The target is a velvet domain-containing protein from a fungus of the order Botryosphaeriales, and the sequence here may be just one domain of it. The site spans several strands and their adjoining loops, with both hydrophobic and charged side chains.

Target sequence: MRTLNSRVREQSIQNSVGRAGSYNTSGYVMDVIAQPPGTARLGQPMRATVTVRLRRSRAAPDSDLEDGRLLAVATLVTRGADGASIPVGPDALTGPRLFDSIHPVEDEAEDVVGYASFPDLAIRQEGMYMIRIALIRVTGGQGETTQIVDTGAIIVRRN

The starting design, a 65-residue minibinder that faces the site with two helices: MSQREFQRFLLERAETHLAFLLREFRRFLRGRKSEDDEEDIRTYRYYVKRIRNTIEIIEELRRGL

This is the structural model for those sequences.
């Protein structure tokens, strides 16, 4: 456990080099299939339901992936001067839920694990933001981020 | 963020979500109009499944703290 945290930090430096390795270890592909609007009024719930779809990667069919609970968490990020994504304080994003379990739907395609959705999100700071969806696997009493995806940019204005 | 802080963050989010689901389920039960339509049956099953999954996640996260 302790060595995993050190390895995760070092792997963030190696993201551009470890492209093939990242696909092999995740076992899943998460896509934003319903985007937020490109603009939003400060503090007003957005009319779109941000939705992600989780599909199983063909590259990792026999792993221990089926033993954990999968969930998605929504947070807010912005773009820094160097282009890096920067977390924004947790109070800036509000909504009826900022957490959803991955929920399968009947008659889904063979590789679709399920969906998570976040309705009526609102942003309480002006600026340009993305909503970050993190896929969390809960196994053995521990939550571990396995994948992230960012939505398109949202320009939040007081108007 | 430390792993313990992350666990507490996830637990807080899950507990808030459970409270929301329970409120919405209660509202659904009060507004149910017909026992013969398949839509009400599907909605009932949807809430039960989501509530159960959320409880299980909460229990698992608590074991890790």
């Amino acid at each position: 456990m302790r060595t995993l945290n050190s390895r995760v930090r070092e792997q963030s430096i190696q993201n551009s080099v470890g492209r093939a390795g990242s696909y092999n270890t995740s076992g899943y592909v998460m896509d934003v299939i319903a985007q937020p609007p490109g603009t939003a009024r400060l503090g007003q719930p957005m009319r779109a339901t941000v939705t992600v779809r989780l599909r199983r990667s063909r590259a990792a069919p026999d792993s221990d992936l089926e033993d954990g609970r999968l969930l998605a968490v929504a947070t807010l990020v912005t773009r820094g001067a160097d282009g890096a994504s920067i977390p924004v304080g947790p109070d800036a994003l509000t909504g009826p839920r900022l957490f959803d379990s991955i929920h399968p739907v009947e008659d889904e395609a063979e590789d679709v694990v399920g969906y998570a959705s976040f309705p009526d999100l609102a942003i309480r700071q002006e600026g340009m933001y993305m909503i970050r969806i993190a896929l969390i696997r809960v196994t053995g009493g521990q939550g571990e981020t396995t994948q992230i995806v960012d939505t398109g940019a949202i320009i939040v204005r007081r108007n | 963020m430390s792993q313990r802080e992350f666990q507490r963050f996830l637990l807080e989010r899950a507990e808030t979500h459970l409270a929301f689901l329970l409120r919405e389920f209660r509202r659904f039960l009060r507004g149910r109009k017909s026992e013969d339509d398949e839509e009400d049956i599907r909605t009932y099953r949807y809430y039960v499944k989501r509530i159960r999954n959320t409880i299980e996640i909460i229990e698992e996260l608590r074991r890790g703290l």

All structures and outcomes here come from computation, and none has been measured in the laboratory. Each candidate makes one or more swaps in the binder and is compared with the running best, initially the starting design.

What does A14G, in the first helix, do? Predicted affinity is higher, and the swap is carried forward. Alanine rests against target F99, whereas glycine only grazes it. The binder shifts, and its I57 also loses contact with F99. Glycine usually costs a helix some stability, so the gain may come from giving the binder room to settle differently.

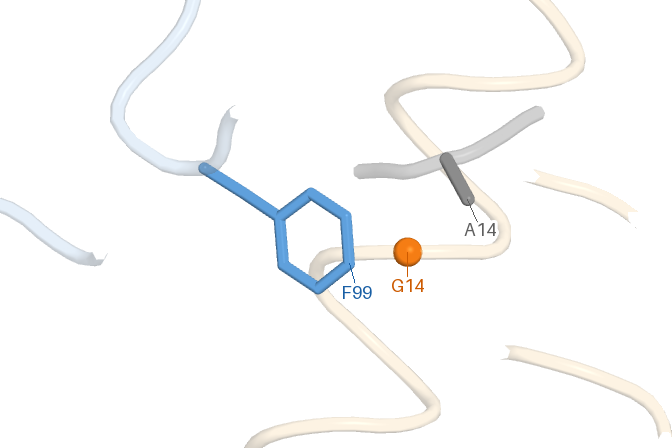
A14G beside target F99, with the old side chain in gray, the new one in orange and target residues in blue. Here and below, any dashes link polar atoms that lie close in one sampled model; the description keeps to bonds found in a majority of the models.

How does Q7H fare, earlier in that helix? This candidate is predicted to bind worse. Glutamine hydrogen-bonds to the backbone of target G141 and G143 and lies against Q142, but histidine only brushes them. Its rigid ring probably cannot reproduce the amide's bonding geometry, and a new contact between binder E60 and target T139 does not compensate.

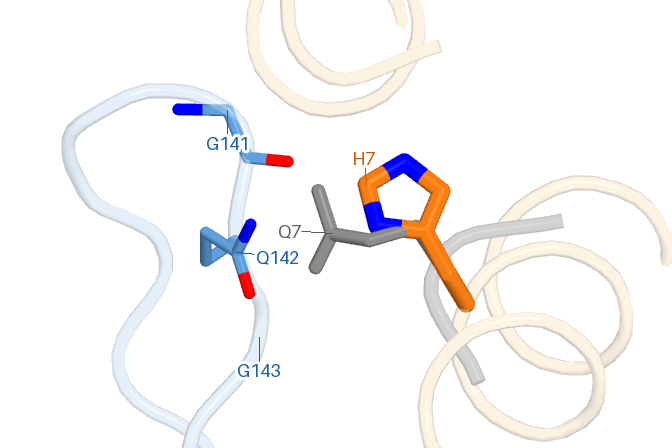
Q7H with target G141, Q142 and G143.

What about Q7N/T16N/E56D? Predicted affinity rises, and all three swaps join the running best. N7 keeps the backbone bonds to target G141 and G143, D56 keeps the salt bridge to target R69, and position 16 has no steady contact either way. Binder I57 regains target F99, while binder F9 loses target V73. Shorter side chains evidently can make the same polar links, but no single swap can be credited.

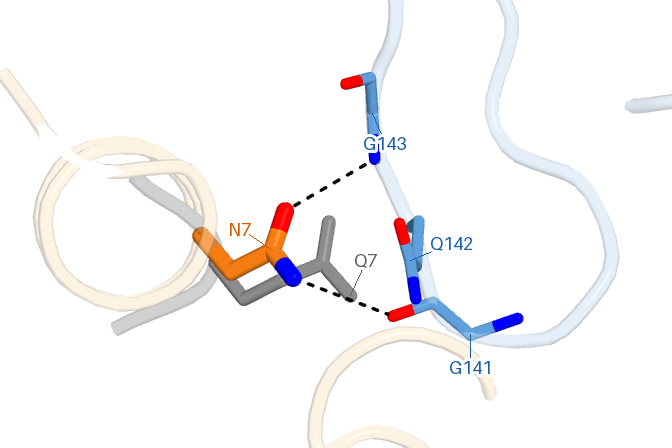
Q7N with target G141, Q142 and G143.

What happens with F20P/E60D/L61N, spread over both helices? The candidate is predicted to bind far worse, and it cannot be placed reliably on the target. Before the swaps, F20 meets target P96, E60 bonds to the backbone of target G140 and G141, and L61 touches target V138. Proline may disrupt the helix, aspartate may fall short, and asparagine gives up a hydrophobic surface. Any of these could be responsible.

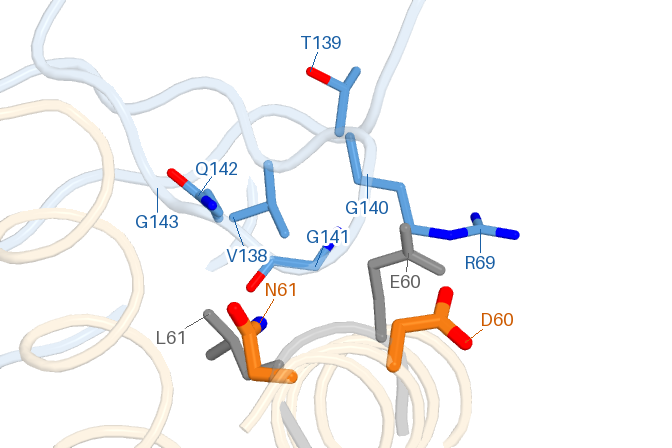
E60D and L61N laid onto the earlier design's pose, with target R69 and V138 through G143.

How does G14A behave in the present background? Predicted affinity is lower. Alanine restores the closer contact with target F99, with no other change in contacts. Together with the first candidate, this suggests that the helix sits better without a methyl group here, and that an added contact need not help.

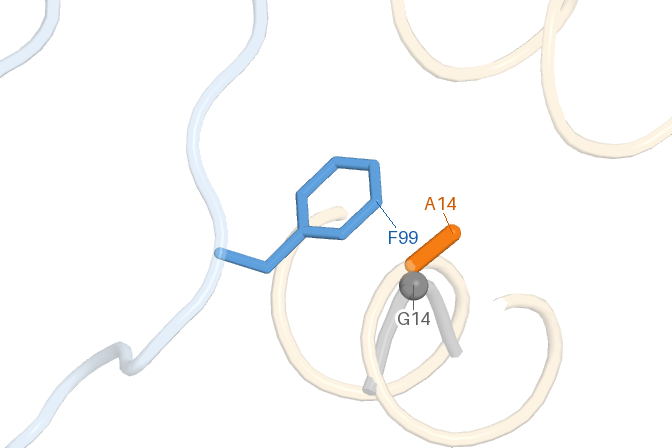
G14A beside target F99.

What is the effect of F20Y alone? Predicted binding is about the same, so phenylalanine stays. Both rings lie against target P96, a common pairing of aromatic and proline rings. The added hydroxyl appears to bring neither benefit nor penalty.

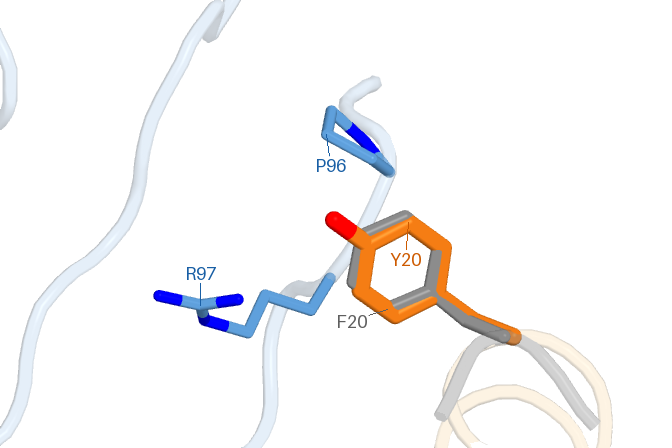
F20Y with target P96 and R97.

What follows from D56Q, in the second helix? Predicted affinity hardly moves, and aspartate is retained. The salt bridge to target R69 disappears, glutamine merely skims target G68, and binder R63 comes near the like-charged R69. The bridge therefore seems to contribute little, perhaps because water competes for both partners.

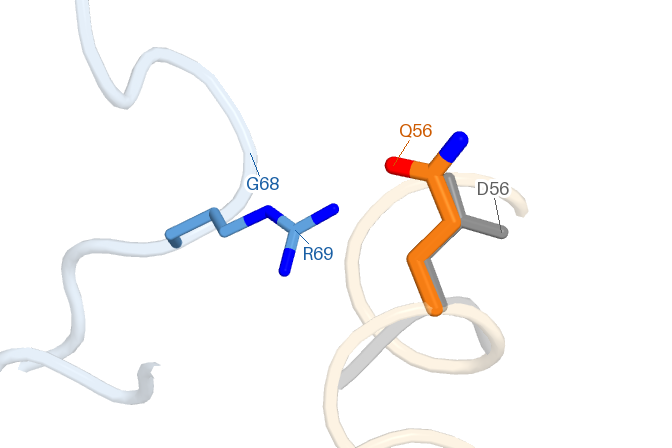
D56Q with target G68 and R69.

How about G14L? It is predicted to bind worse. Leucine reaches target L71 and L98, and binder F9 regains target V73. However, binder R13 loses its backbone bond to target L98 and its contact with F99, moving against the positively charged R97, while binder H17 loses touch with R97. The extra bulk seems to displace useful neighbors, consistent with glycine outperforming alanine too.

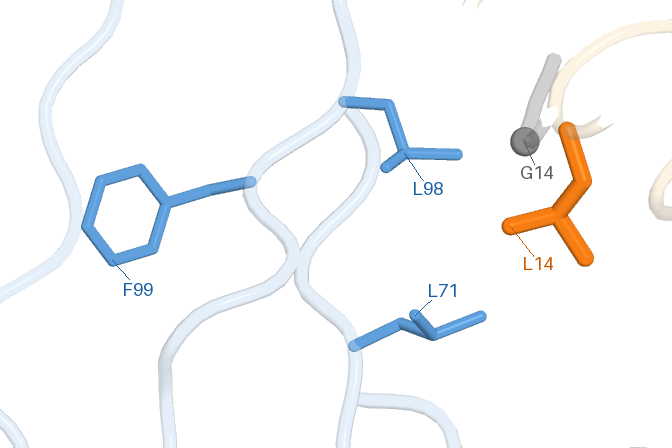
G14L with target L71, L98 and F99.

What does R13Y do, one position earlier? Predicted affinity falls sharply. In the running best, arginine lies along target L98 and F99 and hydrogen-bonds to the backbone of target A74 and L98. Tyrosine keeps the nonpolar contacts but loses the bonds. This points to arginine's tip, well suited to donating to backbone carbonyls, as the part a ring cannot replace.

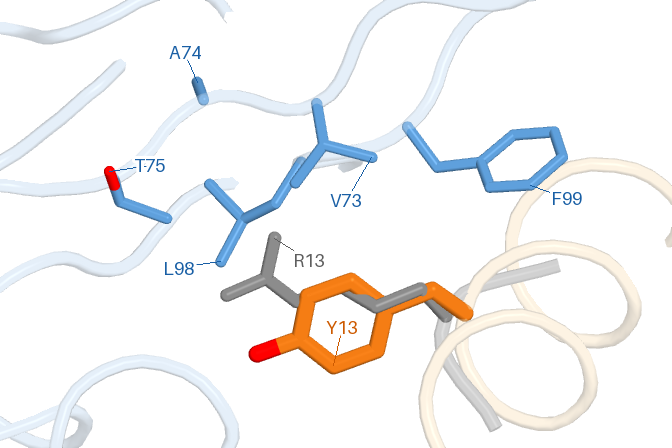
R13Y with target V73, A74, T75, L98 and F99.

And L10M, also in the first helix? The candidate is predicted to bind far worse, with no dependable binding arrangement. Leucine sits against target I136 in a hydrophobic patch. Methionine is also hydrophobic, but longer, unbranched and more flexible. Shape may be critical here, though there are no reliable new contacts to confirm it.

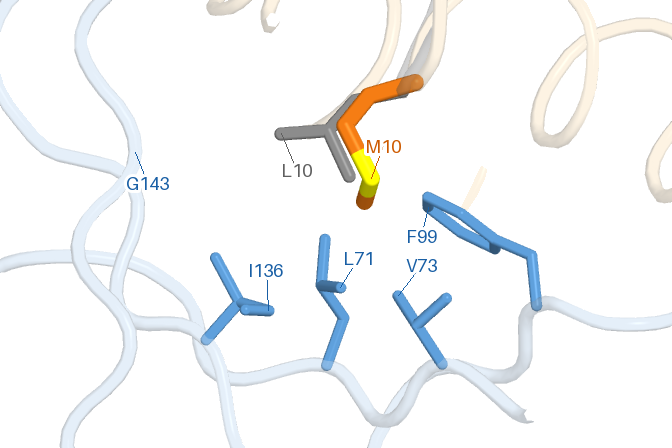
L10M with target L71, V73, F99, I136 and G143.

What comes of the charge reversal E60K? Predicted affinity drops. Glutamate touches target V138 and bonds to the backbone of G140 and G141. Lysine keeps V138 but loses those bonds and brings its positive charge up to target R69, with which binder D56 loses some contact. Both the missing hydrogen-bond acceptor and charge repulsion are plausible causes.

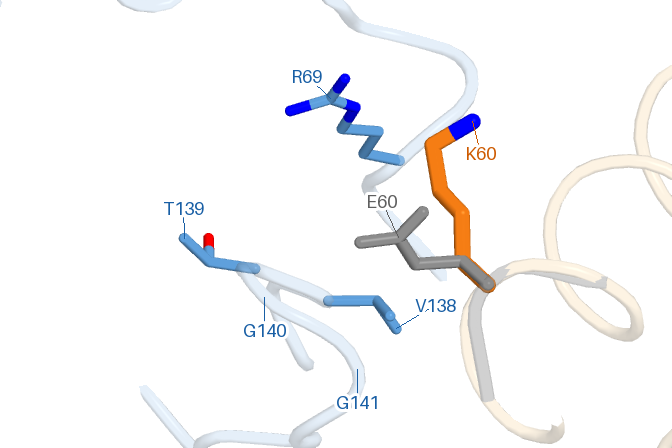
E60K with target R69 and V138 through G141.

How does F20Y/E60Y/L61V compare? Predicted binding is far worse, and the binder's placement becomes uncertain. F20Y alone is neutral, so suspicion falls on the other swaps. Tyrosine removes the carboxylate that meets the target's G140 and G141, while valine is shorter than the leucine touching target V138 and less suited to a helix. Their effects cannot be separated.

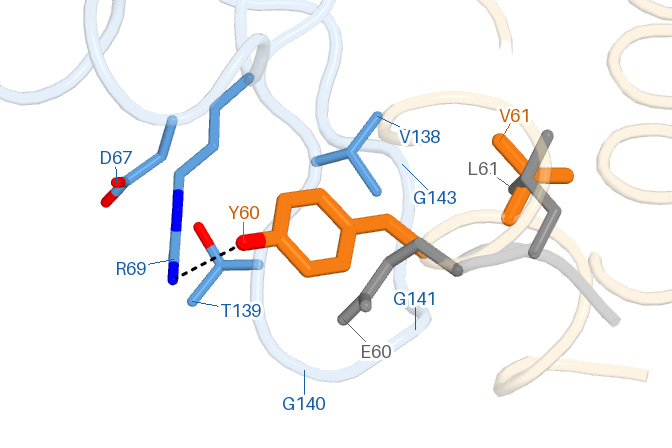
E60Y and L61V with target D67, R69, V138 through G141, and G143.

What is the result of R13P/I57L/E60Q? This candidate is predicted to bind much worse. P13 still touches target L98 but loses arginine's backbone bonds, and proline may distort the helix. L57 keeps target L71 and trades R69, F99 and S101 for V138, while Q60 loses glutamate's bonds to the target loop.

The binder shifts, costing N7 its bond to target G143 and moving H17's bond from target F99 to L98. New contacts, including a salt bridge from binder E12 to target R97, do not offset the losses, whose blame cannot be pinned on one swap.

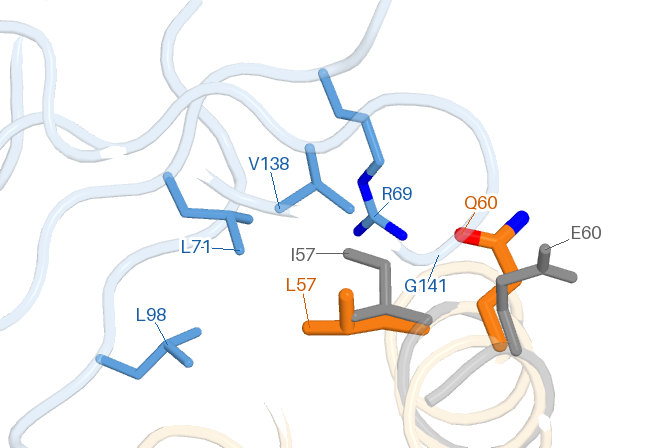
I57L and E60Q, with the old binder laid onto the new pose, beside target R69, L71, L98, V138 and G141.

What does H17N do, midway along the first helix? The candidate is predicted to bind better and becomes the running best. Like histidine, asparagine touches target R97 and F99 and hydrogen-bonds to the F99 backbone. These unchanged contacts do not explain the gain, though the smaller amide may make the bond with less crowding.

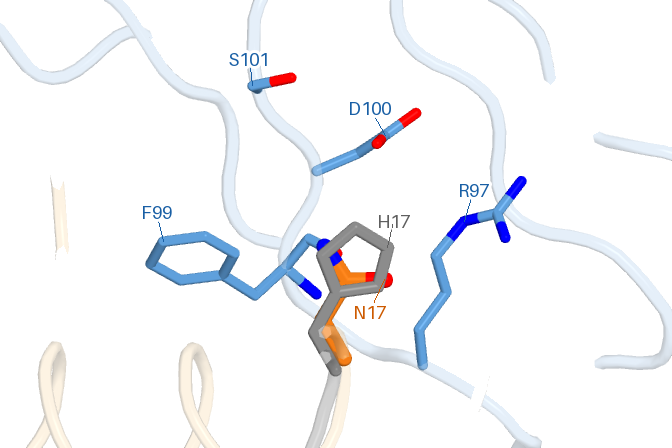
H17N with target R97, F99, D100 and S101.

How does F9I/N53F/E60K fare? Predicted affinity is lower. I9 loses the contact F9 now makes with target I13, while F53 meets target G68, H103 and P104 in a region asparagine only skims. K60 again abandons the loop's backbone for target R69, and binder D56 and I57 both lose R69. E60K is unfavorable alone, so it is a likely contributor, but the other swaps remain unresolved.

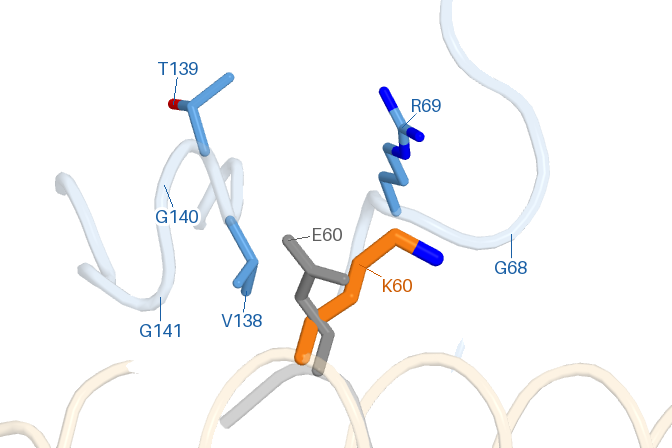
E60K with target G68, R69 and V138 through G141.

What about K49Y, in the second helix? Predicted affinity is essentially unchanged, and the swap is not kept. Lysine just reaches target P104, whereas tyrosine lies against both H103 and P104. Covering more of this loop apparently adds little.

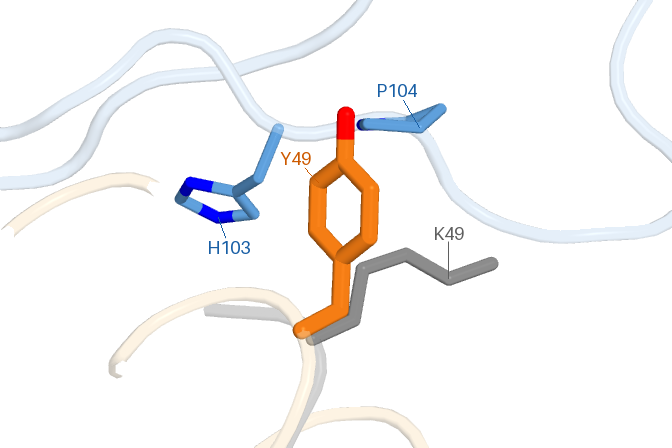
K49Y with target H103 and P104.

What does F20Y do now that N17 is in place? The candidate is predicted to bind about as well as the running best, which stands. Tyrosine keeps target P96 and also touches R97. Either aromatic ring seems to serve in both backgrounds.

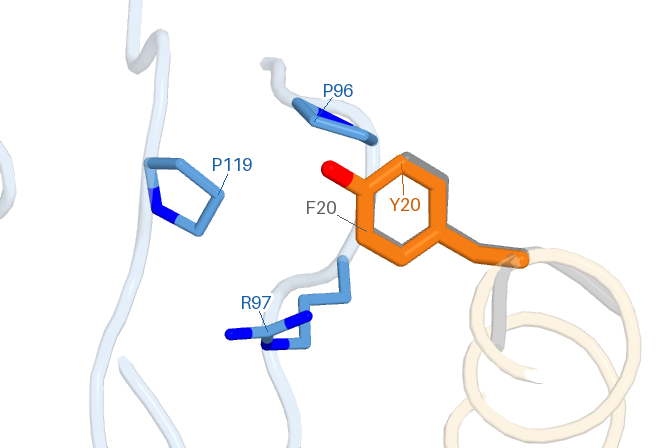
F20Y with target P96, R97 and P119.

How does N53S turn out? There is no appreciable change in predicted binding, so asparagine remains. It only brushes target S101 through P104, and serine retains just a light touch on S101. Such marginal contacts probably leave little to lose.

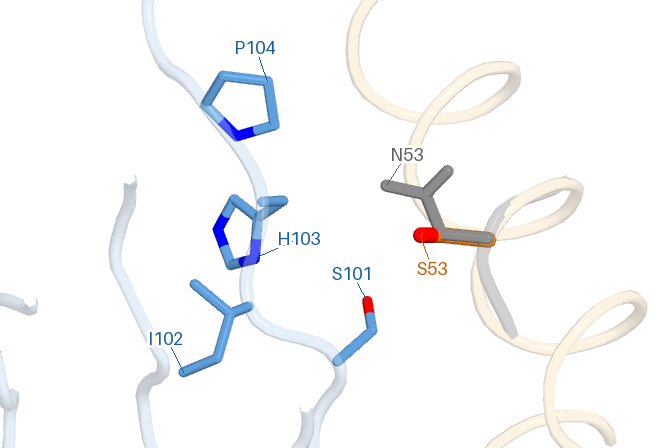
N53S with target S101, I102, H103 and P104.

What happens with Y46N? Predicted affinity stays about level, and tyrosine is kept. Its hydrogen bond and close contact with target H103 give way to a faint touch on P104, while binder R45 gains a salt bridge to target E106. The new bridge may compensate, or neither interaction may matter much.

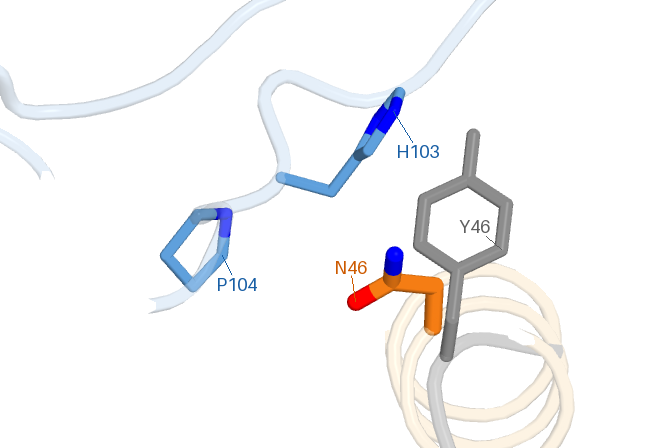
Y46N with target H103 and P104.

The overall best carries Q7N/A14G/T16N/H17N/E56D. It is predicted to bind far better than the start, and its interface is modelled with confidence.

Final sequence: MSQREFNRFLLERGENNLAFLLREFRRFLRGRKSEDDEEDIRTYRYYVKRIRNTIDIIEELRRGL

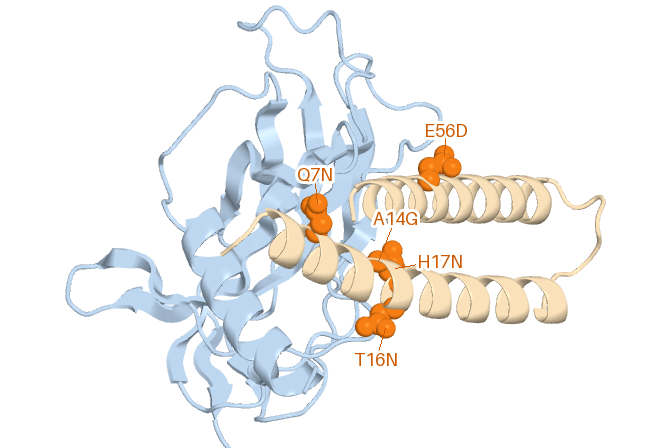
The whole final complex, with the target in pale blue, the binder in pale orange and side chains that differ from the start as orange spheres.

For this target, the predictions favor a binder that hydrogen-bonds to exposed backbone around a closely fitted hydrophobic patch. On the first helix, that means an amide at 7 for target G141 and G143, arginine at 13 for target A74 and L98, and asparagine at 17 for target F99. They also favor leucine at 10 against target I136, glycine at 14, and either phenylalanine or tyrosine at 20 against target P96.

On the second helix, they favor glutamate at 60 for the backbone of target G140 and G141. Binder I57 and L61 supply hydrophobic contacts with target L71 and V138, though neither is tested alone. Binder positions 46, 49, 53 and 56 each tolerate the single swap tried there.

The predictions argue against histidine at 7, methionine at 10, tyrosine at 13, added bulk at 14 and lysine at 60 near target R69. Proline in the first helix appears only in combinations predicted to bind far worse. Overall, keeping the backbone hydrogen bonds is favored over simply adding contacts.